# Shaping a nanobody against an AlpA family phage regulator

The target, an AlpA family phage regulatory protein from Acinetobacter: MSESTKKWLLLKEIASYSAQPEKQHVYKSGLNKGKVKIIKARPAKSGLLPVSEKTIWSWIRAGKFPKPIPLSESIRVWRVEEINEWISKKEEGITHE

The starting nanobody: QVQLQESGGGSVQAGGSLKLSCAASGRTSSINTMGWFRQAPGQDREFVATINRGGITDYADSVKGRFTISRDNAKNTGYLQMNSLKPEDTAVYYCAAGVLFRTTLLQLYRYWGQGTQVTVSS

The two are predicted to dock like this:
Amino acid sequence: MSESTKKWLLLKEIASYSAQPEKQHVYKSGLNKGKVKIIKARPAKSGLLPVSEKTIWSWIRAGKFPKPIPLSESIRVWRVEEINEWISKKEEGITHE
Amino acid sequence: QVQLQESGGGSVQAGGSLKLSCAASGRTSSINTMGWFRQAPGQDREFVATINRGGITDYADSVKGRFTISRDNAKNTGYLQMNSLKPEDTAVYYCAAGVLFRTTLLQLYRYWGQGTQVTVSS
Repeated sequence: MSESTKKWLLLKEIASYSAQPEKQHVYKSGLNKGKVKIIKARPAKSGLLPVSEKTIWSWIRAGKFPKPIPLSESIRVWRVEEINEWISKKEEGITHE
Repeated sequence: QVQLQESGGGSVQAGGSLKLSCAASGRTSSINTMGWFRQAPGQDREFVATINRGGITDYADSVKGRFTISRDNAKNTGYLQMNSLKPEDTAVYYCAAGVLFRTTLLQLYRYWGQGTQVTVSS
């Protein structure tokens, strides 16, 4: 099967992300006080939708986007067909008077 | 609700160029992505190039540097400039359109043209 016959999508493939520069976090309290954590830079990434992960979850909570399938405790996916069905419903809404 | 019509296909010798056009009509305000896919005999339809309303492009590795996708949003028309054509580029080329912001997955394109034949002779 070619790579174009993808069955599963991760949240990071659906959502889009803004560029983030490298940052330093200095702990102000607790056992780590005074230690420096380097938060690595991340480039911008465009996914299937021009919205953040937070927006996707908000839509899921509001019933406006399909819920993920939990393949394991740490792995949640969407079927490409579910996204296709969601697209079809959006297109029907656009084309109705 | 959206119709796509390809044009510009034909036969050329290896090393030649062709420019494909795809005119969209109907309820085109919902279209975000336009793209080109191709299918050679006996093979699956495969991604070639896509462009969204904002001009973000994606290309298949096999065509990078040789093909250029563009669009005229005012005319609802997409274009694929194909340079340095090879016999391996021989296929029926399909225009596709969808509502998503950005995707190369053919399964997520809702509107398709009828295809235009491109034949590259050695």

The target site combines a helical surface (V80, I83, N84, I87, S88, E91, I94) with loops, including the N-terminal region and the stretch from S46 to P50. Numbering is sequential along each chain, with no antibody scheme.

All structures are models, and computation rather than experiment decides whether a substitution helps, hurts or leaves binding alone. Each variant is built on the best design so far, called the template. The starting nanobody has no reliable docked position.

## 1. What does F to Y at position 101 do?

Prediction: The modelled interaction gets stronger, and this variant becomes the template.

The nanobody now settles into place, with Y101 in its CDR3 loop lying against target S46, L49 and P50 and forming a backbone-to-backbone hydrogen bond with L48. Tyrosine adds a hydroxyl to the ring, which may suit this partly polar loop.

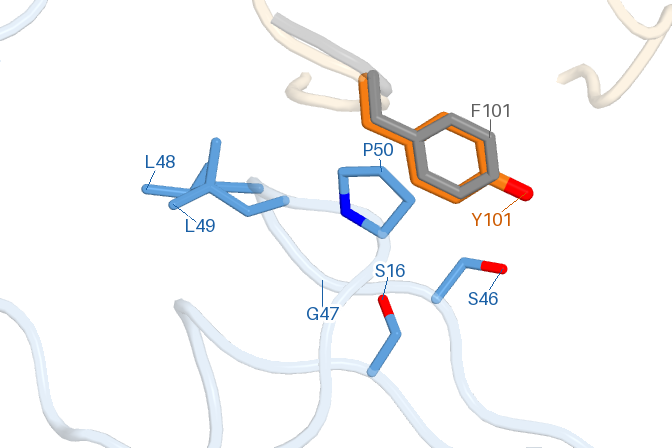
F to Y at 101 beside target S46 to P50, with the old side chain gray, the new one orange and target residues blue. Here and below, any dashes link polar atoms that lie close in one sampled model; the text follows the consensus of the predictions, so the two can differ.

## 2. How about V to K at position 99 with L to F at 108?

Prediction: Predicted binding is reduced.

In the template's CDR3, V99 touches target E91, while L108 meets the hydrophobic L48, V80 and I83. The variant cannot be placed reliably. Lysine could in principle pair with E91, but either larger side chain may crowd the interface.

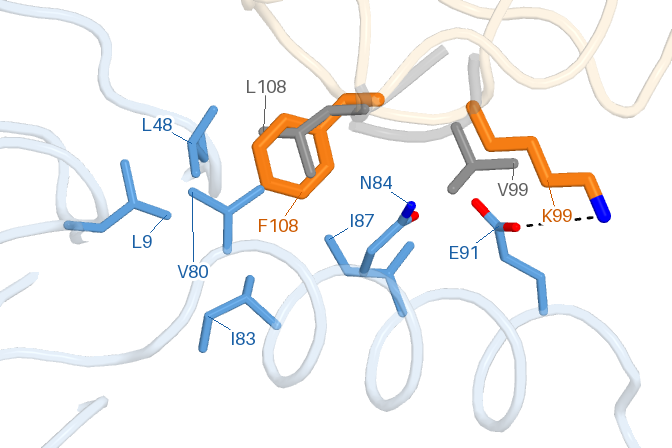
V to K at 99 and L to F at 108, with target L48, V80, I83 and E91.

## 3. What about V to M at position 99 with L to Y at 100?

Prediction: This variant is a much poorer predicted binder.

The template sets V99 against target E91 and L100 against L48 and I87. With both neighbours enlarged, no convincing pose remains, perhaps because they cannot be accommodated together.

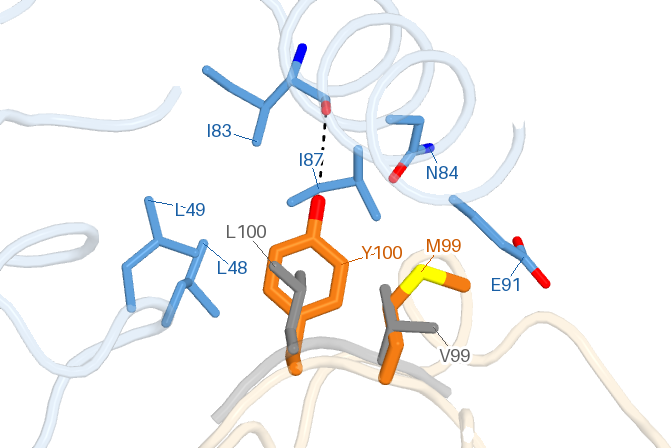
V to M at 99 and L to Y at 100, with target L48, I87 and E91.

## 4. What follows from R to H at position 102?

Prediction: The variant is predicted to bind more tightly and becomes the template.

Both side chains touch target S46 from CDR3, so the contacts do not explain the gain. Compact, mostly neutral histidine may fit this loop better than long, charged arginine.

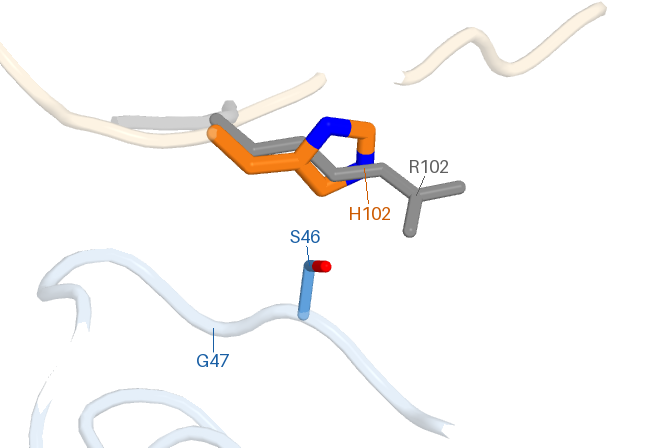
R to H at 102, beside target S46 and G47.

## 5. What if L goes to T at position 108 and Y to N at 111?

Prediction: The modelled interaction gets much weaker.

L108 rests on target L48 and V80 in the template, and Y111 in CDR3 grazes E91. Both replacements are smaller and more polar, and the pose becomes uncertain. Lost hydrophobic cover is a plausible cause, though the substitutions cannot be separated.

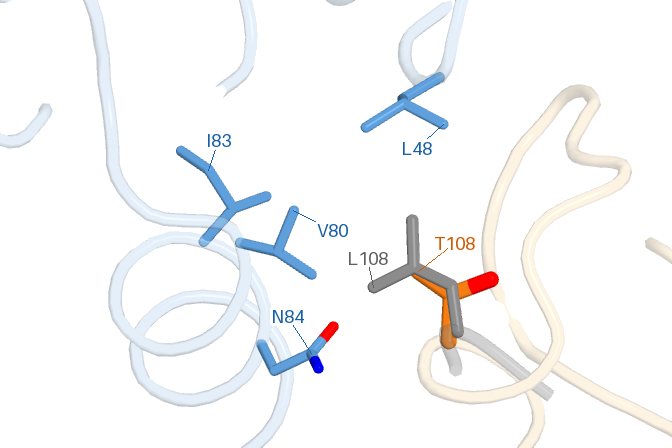
L to T at 108, near target L48, V80 and I83.

## 6. What does Y to V at position 101 do?

Prediction: This substitution is predicted to diminish binding sharply.

The variant has no dependable pose. Short, branched valine probably cannot span target S46, L49 and P50 as tyrosine does, and may poorly support the backbone bond to L48.

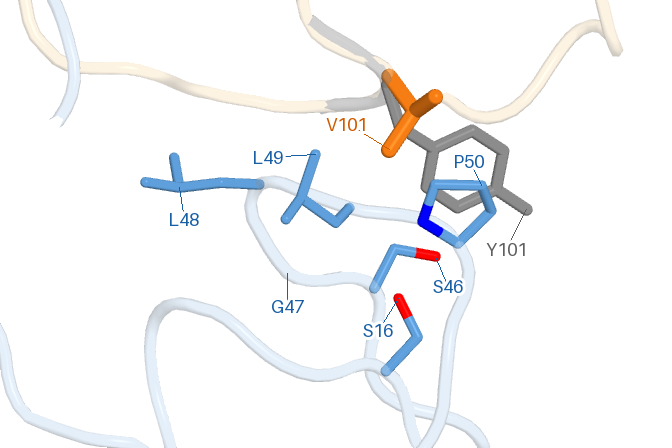
Y to V at 101, laid onto the template's pose beside target S46 to P50.

## 7. How about V to A at position 99 with L to Y at 100?

Prediction: Predicted binding is improved, and both substitutions enter the template.

V99 only skims target I87 and E91, whereas A99 sits against them. Y100 keeps leucine's contacts with L48 and I87, adds I83, and hydrogen-bonds to N84 and to the backbone of I83 and N84. Elsewhere, nanobody S30 reaches E91 and H102 gains a backbone bond with G47, while R110 loses its hydrogen bond to S88.

Y100 fares badly beside methionine in variant 3. Although that template also differs at 102, the contrast suggests that tyrosine needs a small neighbour.

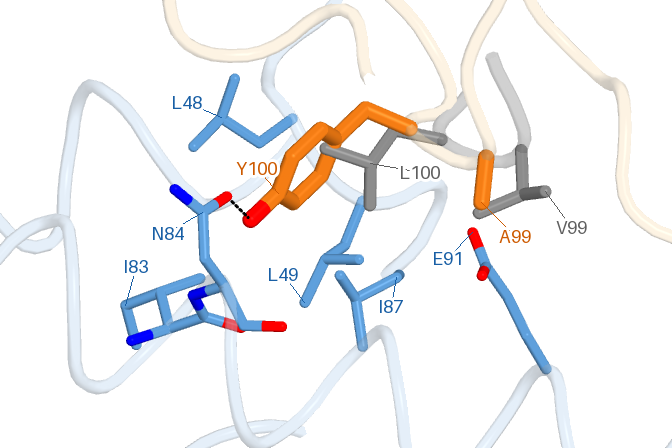
V to A at 99 and L to Y at 100, with target L48, I83, N84, I87 and E91.

## 8. What about L to F at position 106 with R to K at 110?

Prediction: Predicted binding is essentially unchanged, so the template stays.

In CDR3, L106 has no lasting contact, and F106 only brushes target S4 and T5. K110 preserves arginine's salt bridge to E91, suggesting that either positive side chain can serve.

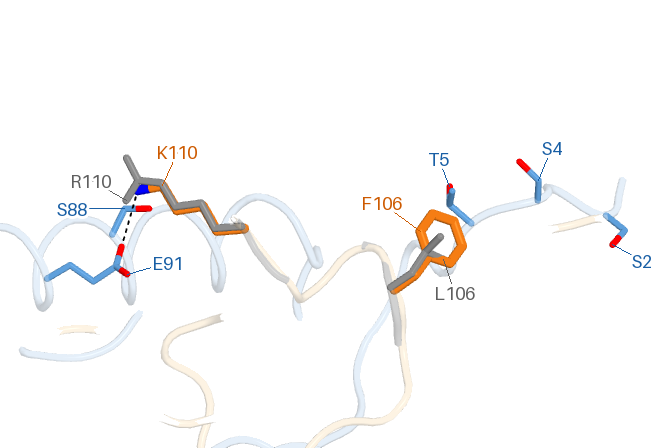
L to F at 106 and R to K at 110, with target S4, T5 and E91.

## 9. What follows from S to T at position 30?

Prediction: The modelled interaction stays about as strong, and the substitution is not kept.

Serine and threonine, both small and polar, touch target E91 from CDR1. Nanobody I56 gains a contact with S46, to no evident benefit.

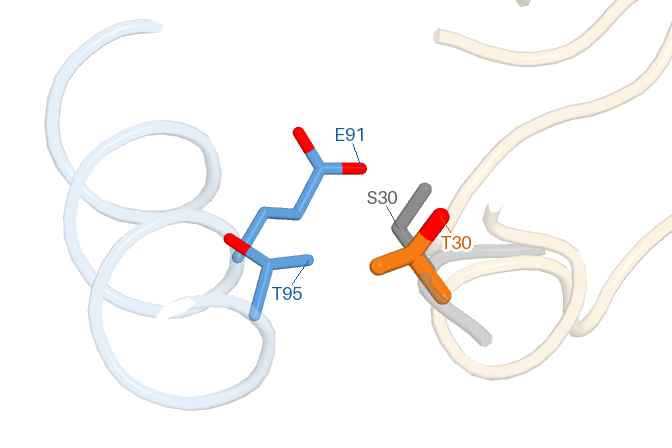
S to T at 30, near target E91 and T95.

## 10. What if S goes to Y at position 30 and Y to L at 101?

Prediction: The variant is predicted to bind far more weakly.

Y30 meets target I94 and T95 in place of E91. L101 keeps tyrosine's loop partners and backbone bond, while nanobody Y100 gains L49 and L105 gains S4 and T5. These contacts do not account for such a drop; bulk at 30 or the missing ring at 101 could be responsible.

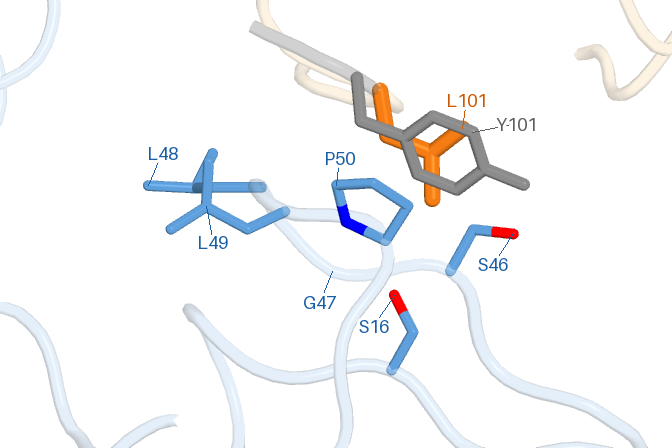
Y to L at 101, beside target S46 to P50.

## 11. How about L to K at position 106 with L to I at 108?

Prediction: Predicted binding is greatly reduced.

K106 just reaches target S4, where leucine has no steady partner. I108 keeps L48 and adds V80. The contacts leave the loss unexplained, though the new charge or isoleucine's different branching might disturb CDR3.

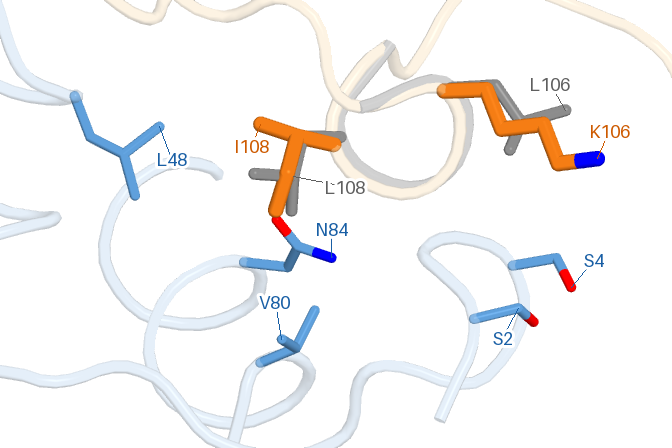
L to K at 106 and L to I at 108, with target S4, L48 and V80.

## 12. What about Y to E at position 101 with T to V at 103?

Prediction: The result is a far poorer predicted binder.

In the template, Y101 covers target S46, L49 and P50, and T103 in CDR3 touches L48. The variant has no trustworthy placement. Glutamate's charge probably suits this uncharged patch badly, but losing threonine's hydroxyl may also matter.

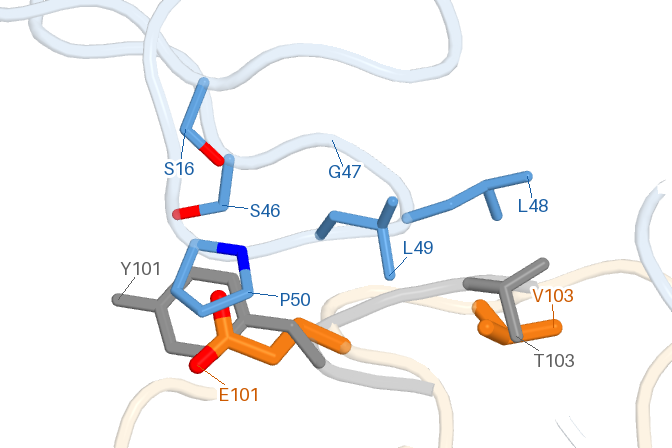
Y to E at 101 and T to V at 103, laid onto the template's pose beside target S46 to P50.

## 13. What does H to R at position 102 do?

Prediction: The modelled interaction gets markedly weaker.

Arginine still touches target S46, but the backbone bond to G47 disappears. Since that bond uses main-chain atoms, histidine probably helps indirectly, by letting the loops lie close. Variant 4 shows the same preference.

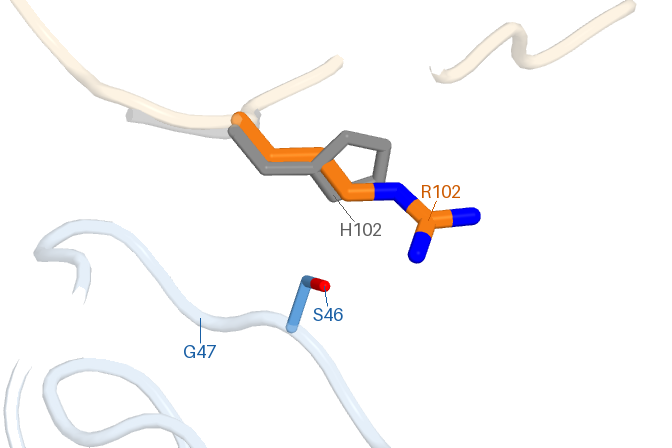
H to R at 102, beside target S46 and G47.

## 14. What if A goes to S at position 99 and L to Y at 105?

Prediction: Predicted binding holds about level, and the template is retained.

S99 keeps alanine's contacts with target I87 and E91 and adds a hydrogen bond to E91. In CDR3, Y105 lies against K6 as leucine does, and Q107 gains a backbone bond to N84. The new bonds may merely repay the cost of shedding water.

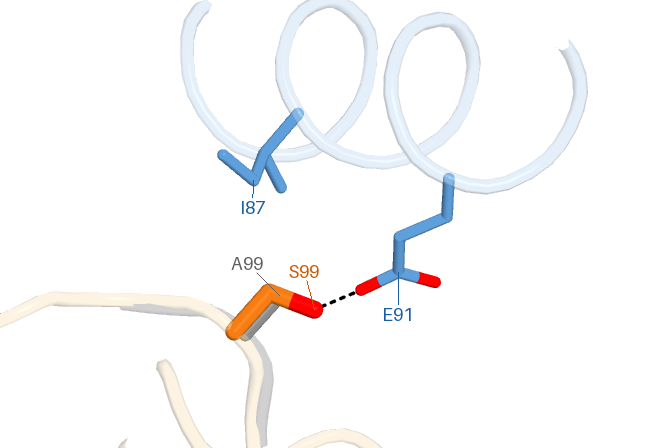
A to S at 99, beside target I87 and E91.

## 15. How about S to N at position 30 with G to T at 98?

Prediction: The pair is predicted to boost binding and is carried forward.

N30 touches target E91 as serine does, and neither residue at CDR3 position 98 makes a steady contact. Nanobody Y111, however, now hydrogen-bonds to E91. Replacing flexible glycine may steady the loop, but neither substitution can be credited alone.

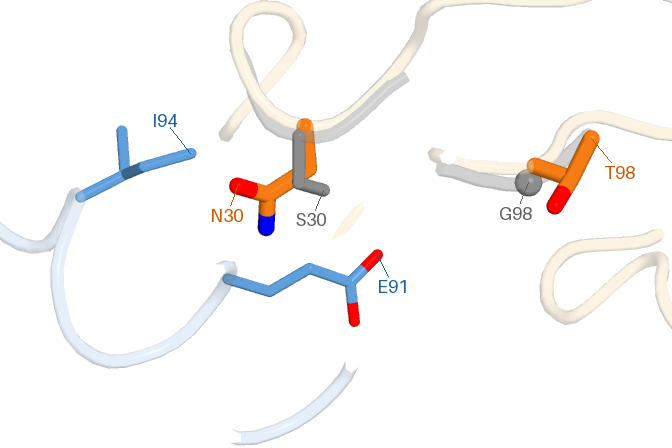
S to N at 30 and G to T at 98, with target E91 and I94.

## 16. What about N to S at position 30 with Y to L at 100?

Prediction: The variant is predicted to bind more weakly.

S30 makes only glancing contact with target E91. L100 retains L48 and I87 but loses I83 and tyrosine's hydrogen bonds to the helix, a likely contributor to the decline. New contacts from nanobody Q107 to N84 and L108 to V80 do not compensate.

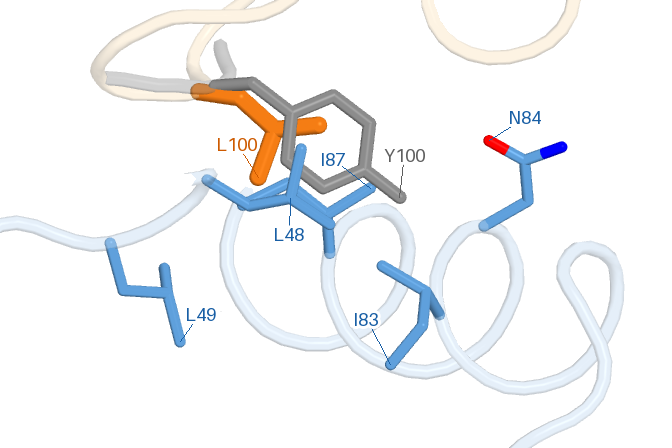
Y to L at 100, with target L48, I83, N84 and I87.

## 17. What if R goes to S at position 27 and A to F at 99?

Prediction: Predicted binding is substantially reduced.

Neither residue at CDR1 position 27 steadily touches the target. F99 meets I87 and E91 as alanine does, but nanobody Y111 loses its bond to E91. The ring may crowd this spot, although an indirect effect from 27 remains possible.

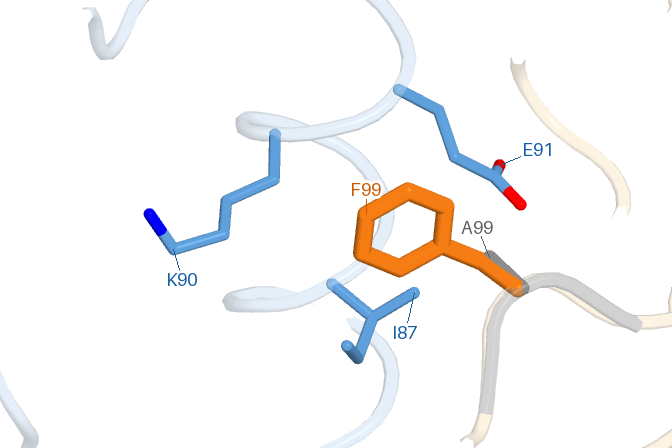
A to F at 99, beside target I87, K90 and E91.

## What this target wants

Variant 15 is the best design, a far better predicted binder than the start, with a confidently modelled interface. It carries N30, T98, A99, Y100, Y101 and H102.

Its sequence: QVQLQESGGGSVQAGGSLKLSCAASGRTSNINTMGWFRQAPGQDREFVATINRGGITDYADSVKGRFTISRDNAKNTGYLQMNSLKPEDTAVYYCAATAYYHTTLLQLYRYWGQGTQVTVSS

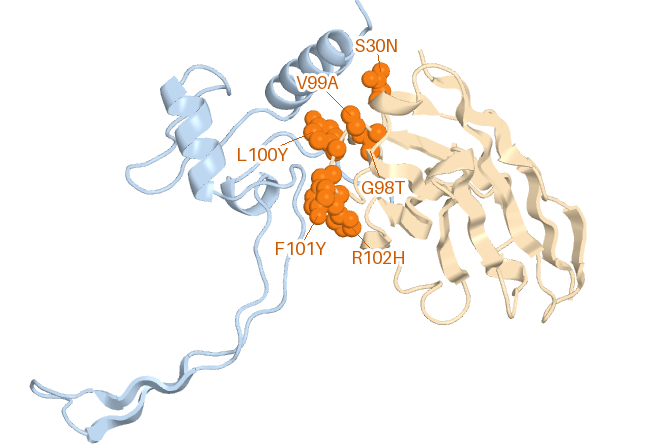
The final complex, with the target pale blue, the nanobody pale orange and side chains that differ from the start as orange spheres.

The predictions favor a CDR3 that bridges the target's loop and helix. Along the S46 to P50 loop, they favor tyrosine at 101 and histidine at 102, with backbone bonds to L48 and G47. Against the helix, they favor tyrosine at 100, which combines hydrophobic contact with hydrogen bonding at N84, beside a small alanine or serine at 99.

Around target E91, the models favor a positive residue at 110, the hydrogen-bonding Y111, and N30 introduced together with T98. Nanobody L108 covers target L48, while L105 and Q107 meet K6.

The predictions argue against valine at 101 and arginine at 102. On the less direct evidence of paired substitutions, they also discourage large residues at 30 or 99, leucine or glutamate at 101, and replacing L108.